Client: I'm asking about the surface of a bacterial tRNA (guanine-N(1)-)-methyltransferase C-terminal domain-containing protein that a nanobody covers. These are the starting sequences, numbered sequentially along each chain.

Target: MYLYIGLVHYPVYNKNSKIIASAITTVDLHDLSRLARTYNARKFFVITPLEDQQLLVEKVIRHWTKGYGARYNPNRKEAIELVAVSPSLEQTIEKITEFEGKTPLIIATDASKENGRYISYEKARSIVFNDDVVILIFGTAWGLDKTVLNQADYVLDPVSGRMGYNHLSVRAAAAIILDRLAGARL
Starting nanobody: QVQLQESGGGLVQAGGSLRLSCAASGRIRRFLINGWFRKAPGKEREFVAAIRWLVGTTYYADSVKGRFAFSRDNAKNTVYLQMNSLKPEDTAVYYCVATLKLSDETPDESVYQYWGQGTQVTVSS

What does the binder sit on?

Consultant: Mostly a target helix running through L89, E90, Q91, I93, E94, T97 and E98, flanked by the G101-K102-T103 loop and a second patch around T147, Q151 and D153. It is a mixed surface: acidic glutamates beside small greasy areas. From the binder, L54 in CDR2 and L102 in CDR3 lie on the helix, R52 forms a salt bridge with target E90, and R30 in CDR1 forms one with target D153. All structures and binding effects discussed here are computed predictions, not laboratory measurements.

Client: The first round combines R27T, L100M and K101Y. What do the old residues do?

Consultant: In CDR1, R27's side chain hydrogen-bonds to the backbone of target G101. In CDR3, L100 rests against target T97, while K101 only grazes E94. The triple substitution is predicted to be strongly deleterious, so the starting design stays the baseline. T27 makes no steady contact, M100 keeps T97, and Y101 reaches T97 and E98. L54 also loses target L89. The new tyrosine contacts apparently don't compensate for the losses, but the round can't say which substitution is responsible.

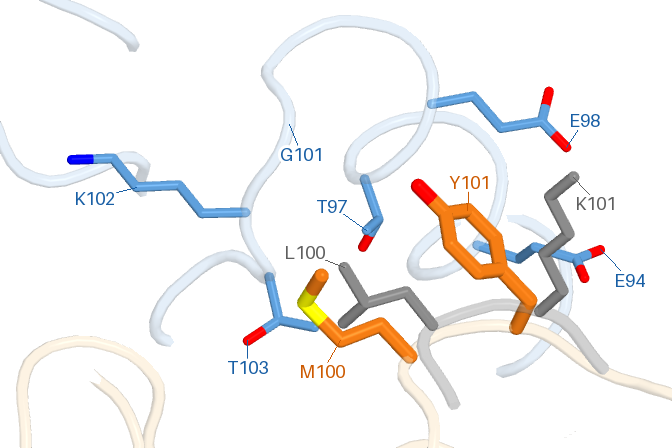
L100M and K101Y in close-up, with the old side chains gray, the new ones orange, and target residues E94, T97, E98, G101, K102 and T103 blue. Only one of the repeated predictions is pictured each time, with dashes for its possible hydrogen bonds; some don't hold up in repeat predictions, and the text doesn't count them.

Client: Next is I28F, alone. Is there room for a larger greasy residue in CDR1?

Consultant: I28 starts at the edge of the interface, lightly touching target G101 and K102. The modelled interaction gets weaker with phenylalanine, and the baseline is unchanged. F28 now lies against target L105, and R30 gains a hydrogen bond to the backbone of P104, but R27 loses its bond to G101. The bulky ring may disturb its neighbours, though these contacts don't settle why the balance is unfavourable.

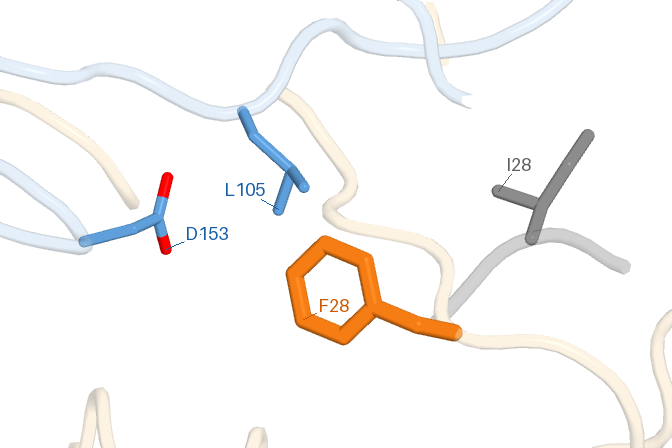
I28F, with the old binder laid onto the new pose and target residues L105 and D153 drawn.

Client: What about R27Y, which replaces that arginine directly?

Consultant: It removes the side chain that bonds to the backbone of target G101. The prediction is neutral: R27Y neither outperforms nor clearly underperforms the baseline, which stays as it is. Y27 merely brushes G101 and K102. The arginine's hydrogen bond therefore seems to contribute little by itself, which also makes its loss a thin explanation for I28F.

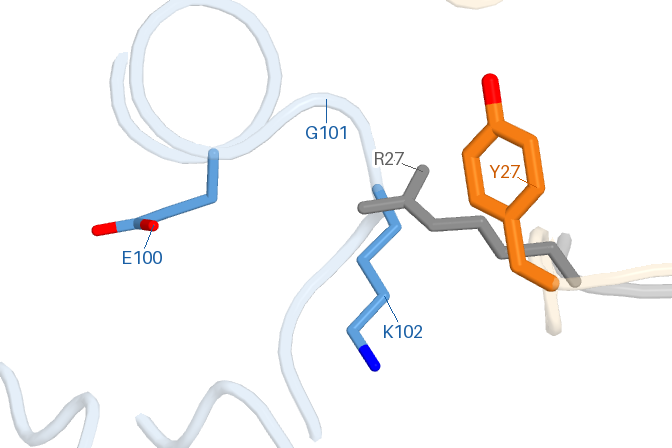
R27Y beside target residues E100, G101 and K102.

Client: Then V55L in CDR2, a modest increase in size?

Consultant: V55 sits against target E90. V55L underperforms in silico, so it is not carried forward. L55 touches the same glutamate, so the contact list doesn't explain the drop. A slightly poorer fit for the larger side chain is possible, but that is only a guess.

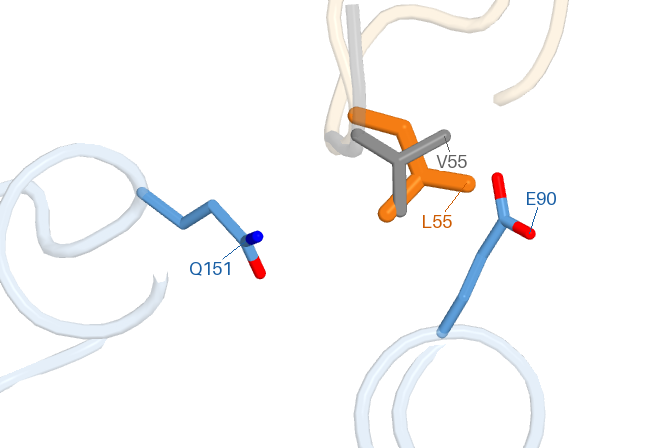
V55L near target residues E90 and Q151.

Client: Back at position 28, how does a charged residue do, in I28E?

Consultant: The isoleucine it replaces has only light contact with target G101 and K102. I28E is expected to reduce affinity, and the baseline holds. E28 finds no steady contact, even with positively charged K102 nearby, and R27's bond to G101 disappears again. The likely problem is a charged side chain without a partner where a greasy one had at least grazed the target.

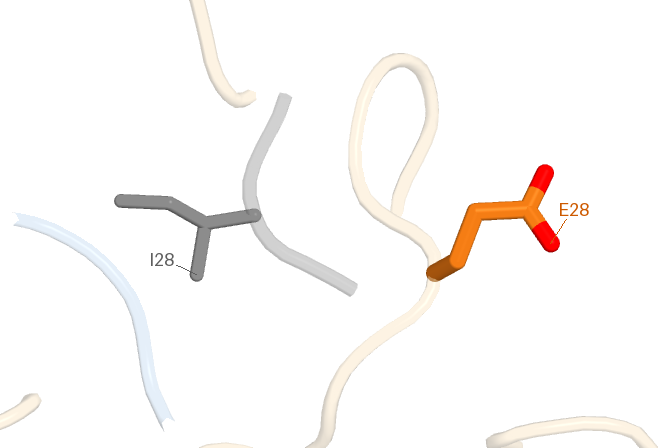
I28E, with the old binder laid onto the new pose and no target residue close enough to be drawn.

Client: The following round changes three places: I28P, L54K and L100V.

Consultant: L54 has the most to lose, since it covers target L89, E90 and Q151. I28 grazes the loop and L100 touches T97. Together the substitutions are predicted to be severely deleterious, and the baseline stays. The model gives no reliable placement for the new side chains, so there are no new contacts to interpret. Trading L54's greasy surface for a charged lysine may contribute, but the three effects can't be separated.

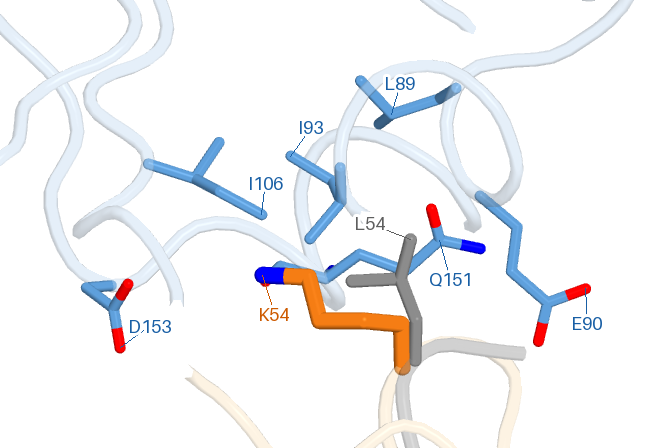
L54K, with the variant laid onto the earlier design's pose and target residues L89, E90, I93, I106, Q151 and D153 drawn.

Client: And R27V, L32I and L54S together?

Consultant: Here R27 bonds to G101's backbone, L32 in CDR1 leans on target E94, and L54 covers L89, E90 and Q151. This round, too, falls far below the baseline in silico and is dropped. The new pose is too uncertain to read. Losing greasy contact at position 54 is a plausible factor, but this combination doesn't isolate it.

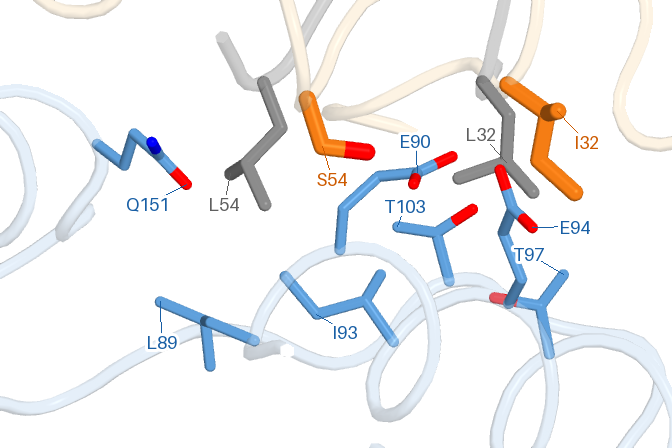
L54S and L32I, with target residues L89, E90, I93, E94, T97, T103 and Q151 drawn.

Client: Does L54S on its own clarify matters?

Consultant: It tests just the CDR2 leucine that lies over L89, E90 and Q151. Alone, L54S is predicted to cause a large loss of affinity, so the baseline keeps its leucine. The model again lacks a dependable pose. Serine is smaller and polar, so it probably can't replace the greasy cover over this part of the helix.

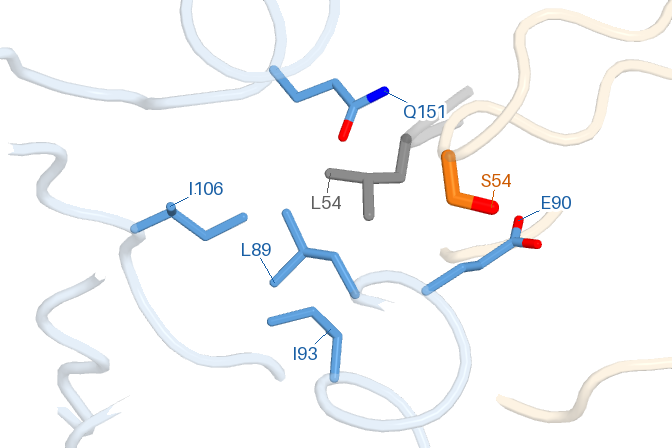
L54S alone, with the variant laid onto the earlier design's pose and target residues L89, E90, I93, I106 and Q151 drawn.

Client: Now L102D, in CDR3.

Consultant: L102 rests on target E90, Q91 and E94, and its backbone hydrogen-bonds to E94. With aspartate there, the modelled interaction becomes much weaker, and the baseline is retained. No trustworthy pose emerges. The likely reason is charge: a negative side chain is placed among the target's glutamates, and the greasy contact is lost.

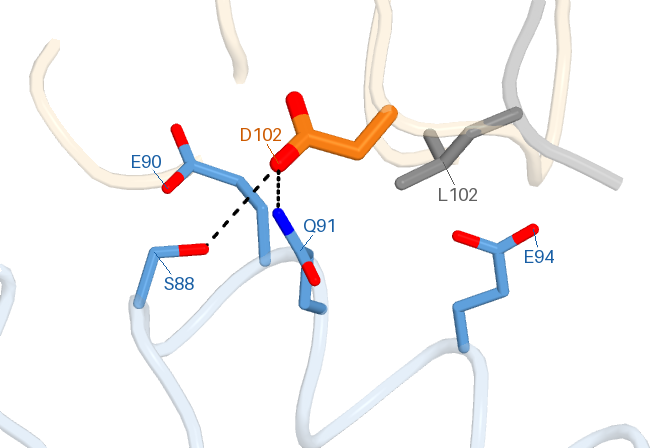
L102D near target residues S88, E90, Q91 and E94.

Client: Would a positive charge suit those glutamates? The next round has L102K with R27Y and L100Y.

Consultant: The old residues are the same L102, R27 with its bond to G101, and L100 against T97. The trio is expected to reduce affinity sharply, so the baseline doesn't move. Its contacts can't be read with confidence. R27Y is neutral alone, so suspicion falls on L100Y, L102K or the combination. Charge attraction at 102 evidently doesn't rescue the set.

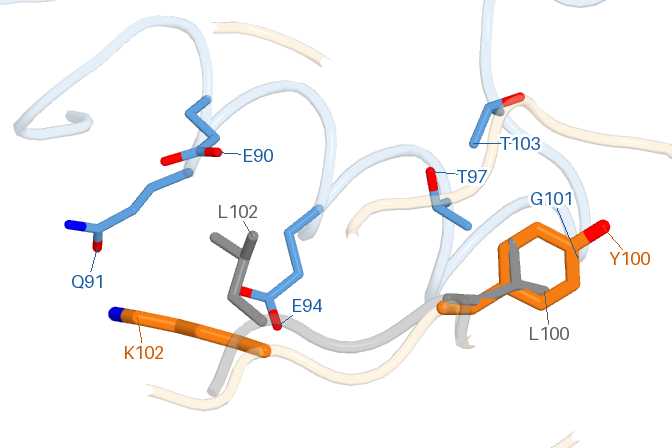
L102K and L100Y, with the variant laid onto the earlier design's pose and target residues E90, Q91, E94, T97, G101 and T103 drawn.

Client: What of L54V, L100W and L102Y together?

Consultant: These replace the leucine over L89, E90 and Q151, the one on T97, and the one along E90, Q91 and E94. The set outperforms the baseline in silico and becomes the new baseline. V54 keeps L89 and E90 but gives up Q151. W100 spans E94, T97 and E98. Y102 stays on E90 and Q91, and its backbone still bonds to E94. Elsewhere, I28 settles on G101, L32 reaches E90, and R72 in the framework hydrogen-bonds to Q151. Broader aromatic contact in CDR3 probably helps, but the credit is shared.

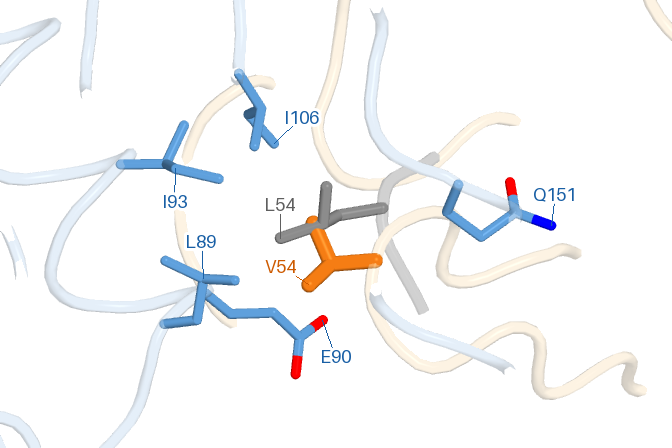
L54V near target residues L89, E90, I93, I106 and Q151.

Client: On that baseline, what does G56Y do?

Consultant: G56, in CDR2, has only a faint contact with target T147. The substitution is predicted to be beneficial, and it joins the baseline. Y56 lies against Q151. Glycine has no side chain to offer, so the likely gain is the added tyrosine surface; as a single change, it earns the credit itself.

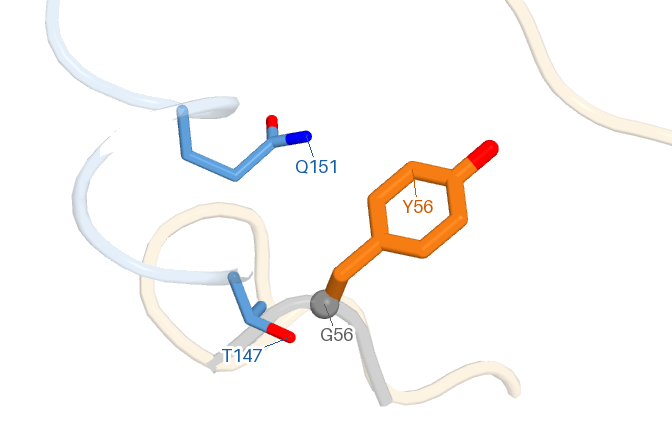
G56Y with target residues T147 and Q151.

Client: Next, L32V, a small trim in CDR1.

Consultant: In the current baseline L32 touches target E90, I93 and E94. L32V is predicted to be strongly deleterious and is not kept. V32 still meets E90 and I93 but no longer E94. The shorter side chain probably covers less of the helix, although one lost contact seems a small cause for so large a drop.

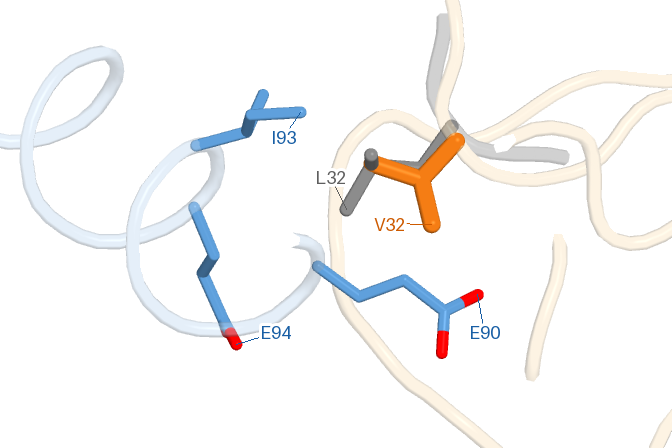
L32V with target residues E90, I93 and E94.

Client: Then R52K, V54S and K101R?

Consultant: R52 holds its salt bridge with E90, V54 covers L89 and E90, and K101 now lies along E94. The combination underperforms by a wide margin, leaving the baseline intact. The pose is unreliable. Two substitutions preserve positive charge, while V54S puts a polar residue where serine already fared badly, so it is a reasonable suspect, not a proven one.

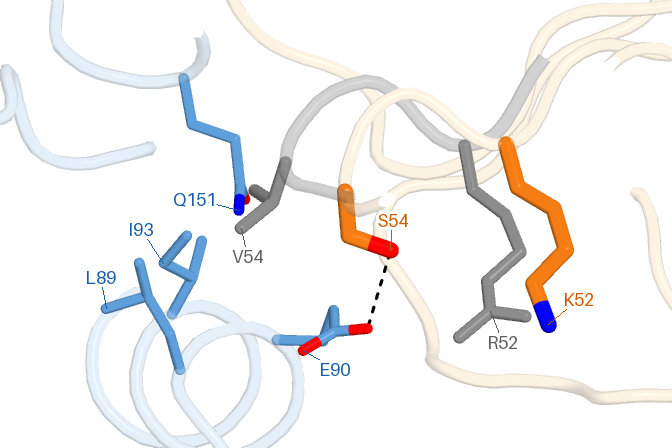
V54S and R52K with target residues L89, E90, I93 and Q151.

Client: And R30K, V55I and K101G?

Consultant: R30 contacts T103, to which its backbone also hydrogen-bonds, and its side chain forms a salt bridge with D153. V55 sits on E90 and K101 on E94. The modelled interaction gets far weaker, and the baseline stands. With no dependable pose, the cause remains open. K101G does remove a positive side chain beside a glutamate, which could hurt.

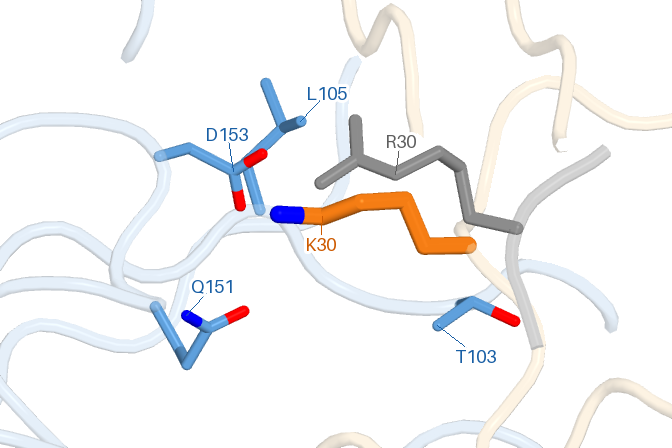
R30K, with the variant laid onto the earlier design's pose and target residues T103, L105, Q151 and D153 drawn.

Client: So which design stands at the end?

Consultant: The one carrying L54V, G56Y, L100W and L102Y, predicted to bind far better than the start.

Final nanobody: QVQLQESGGGLVQAGGSLRLSCAASGRIRRFLINGWFRKAPGKEREFVAAIRWVVYTTYYADSVKGRFAFSRDNAKNTVYLQMNSLKPEDTAVYYCVATWKYSDETPDESVYQYWGQGTQVTVSS

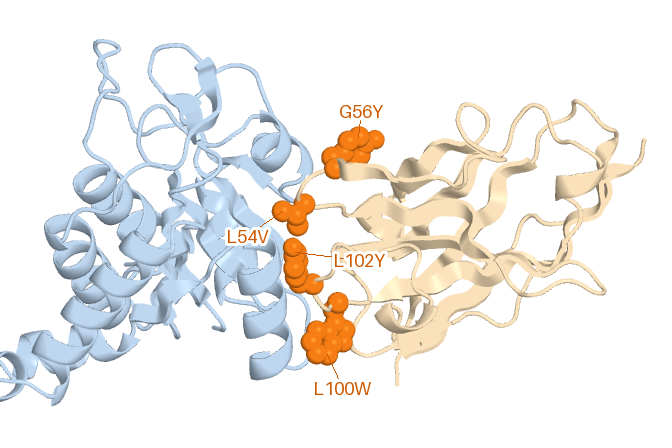
The whole final complex, target pale blue and binder pale orange, with the side chains that differ from the start as orange spheres.

Client: What does this target want from a binder?

Consultant: The predictions favor greasy and aromatic cover over the E90-E94 helix, framed by positive charges. Position 54 wants a greasy residue: leucine and valine both appear in workable designs, whereas serine alone is costly. Position 32 favors leucine over the shorter valine. At 102, tyrosine works within a successful set, and aspartate should be avoided beside the glutamates. Tryptophan at 100 belongs to that same set, so its separate value is unknown. Tyrosine at 56 is favored in its own right, reaching Q151.

R52 and R30 pair with target E90 and D153, and K101 lies by E94. Keeping them is prudent, though their replacements are tested only in combinations. At 55, valine is preferred to leucine. Position 27 tolerates tyrosine, while 28 favors isoleucine over phenylalanine or glutamate. Above all, avoid polar or negatively charged replacements at the centre of the helix contact.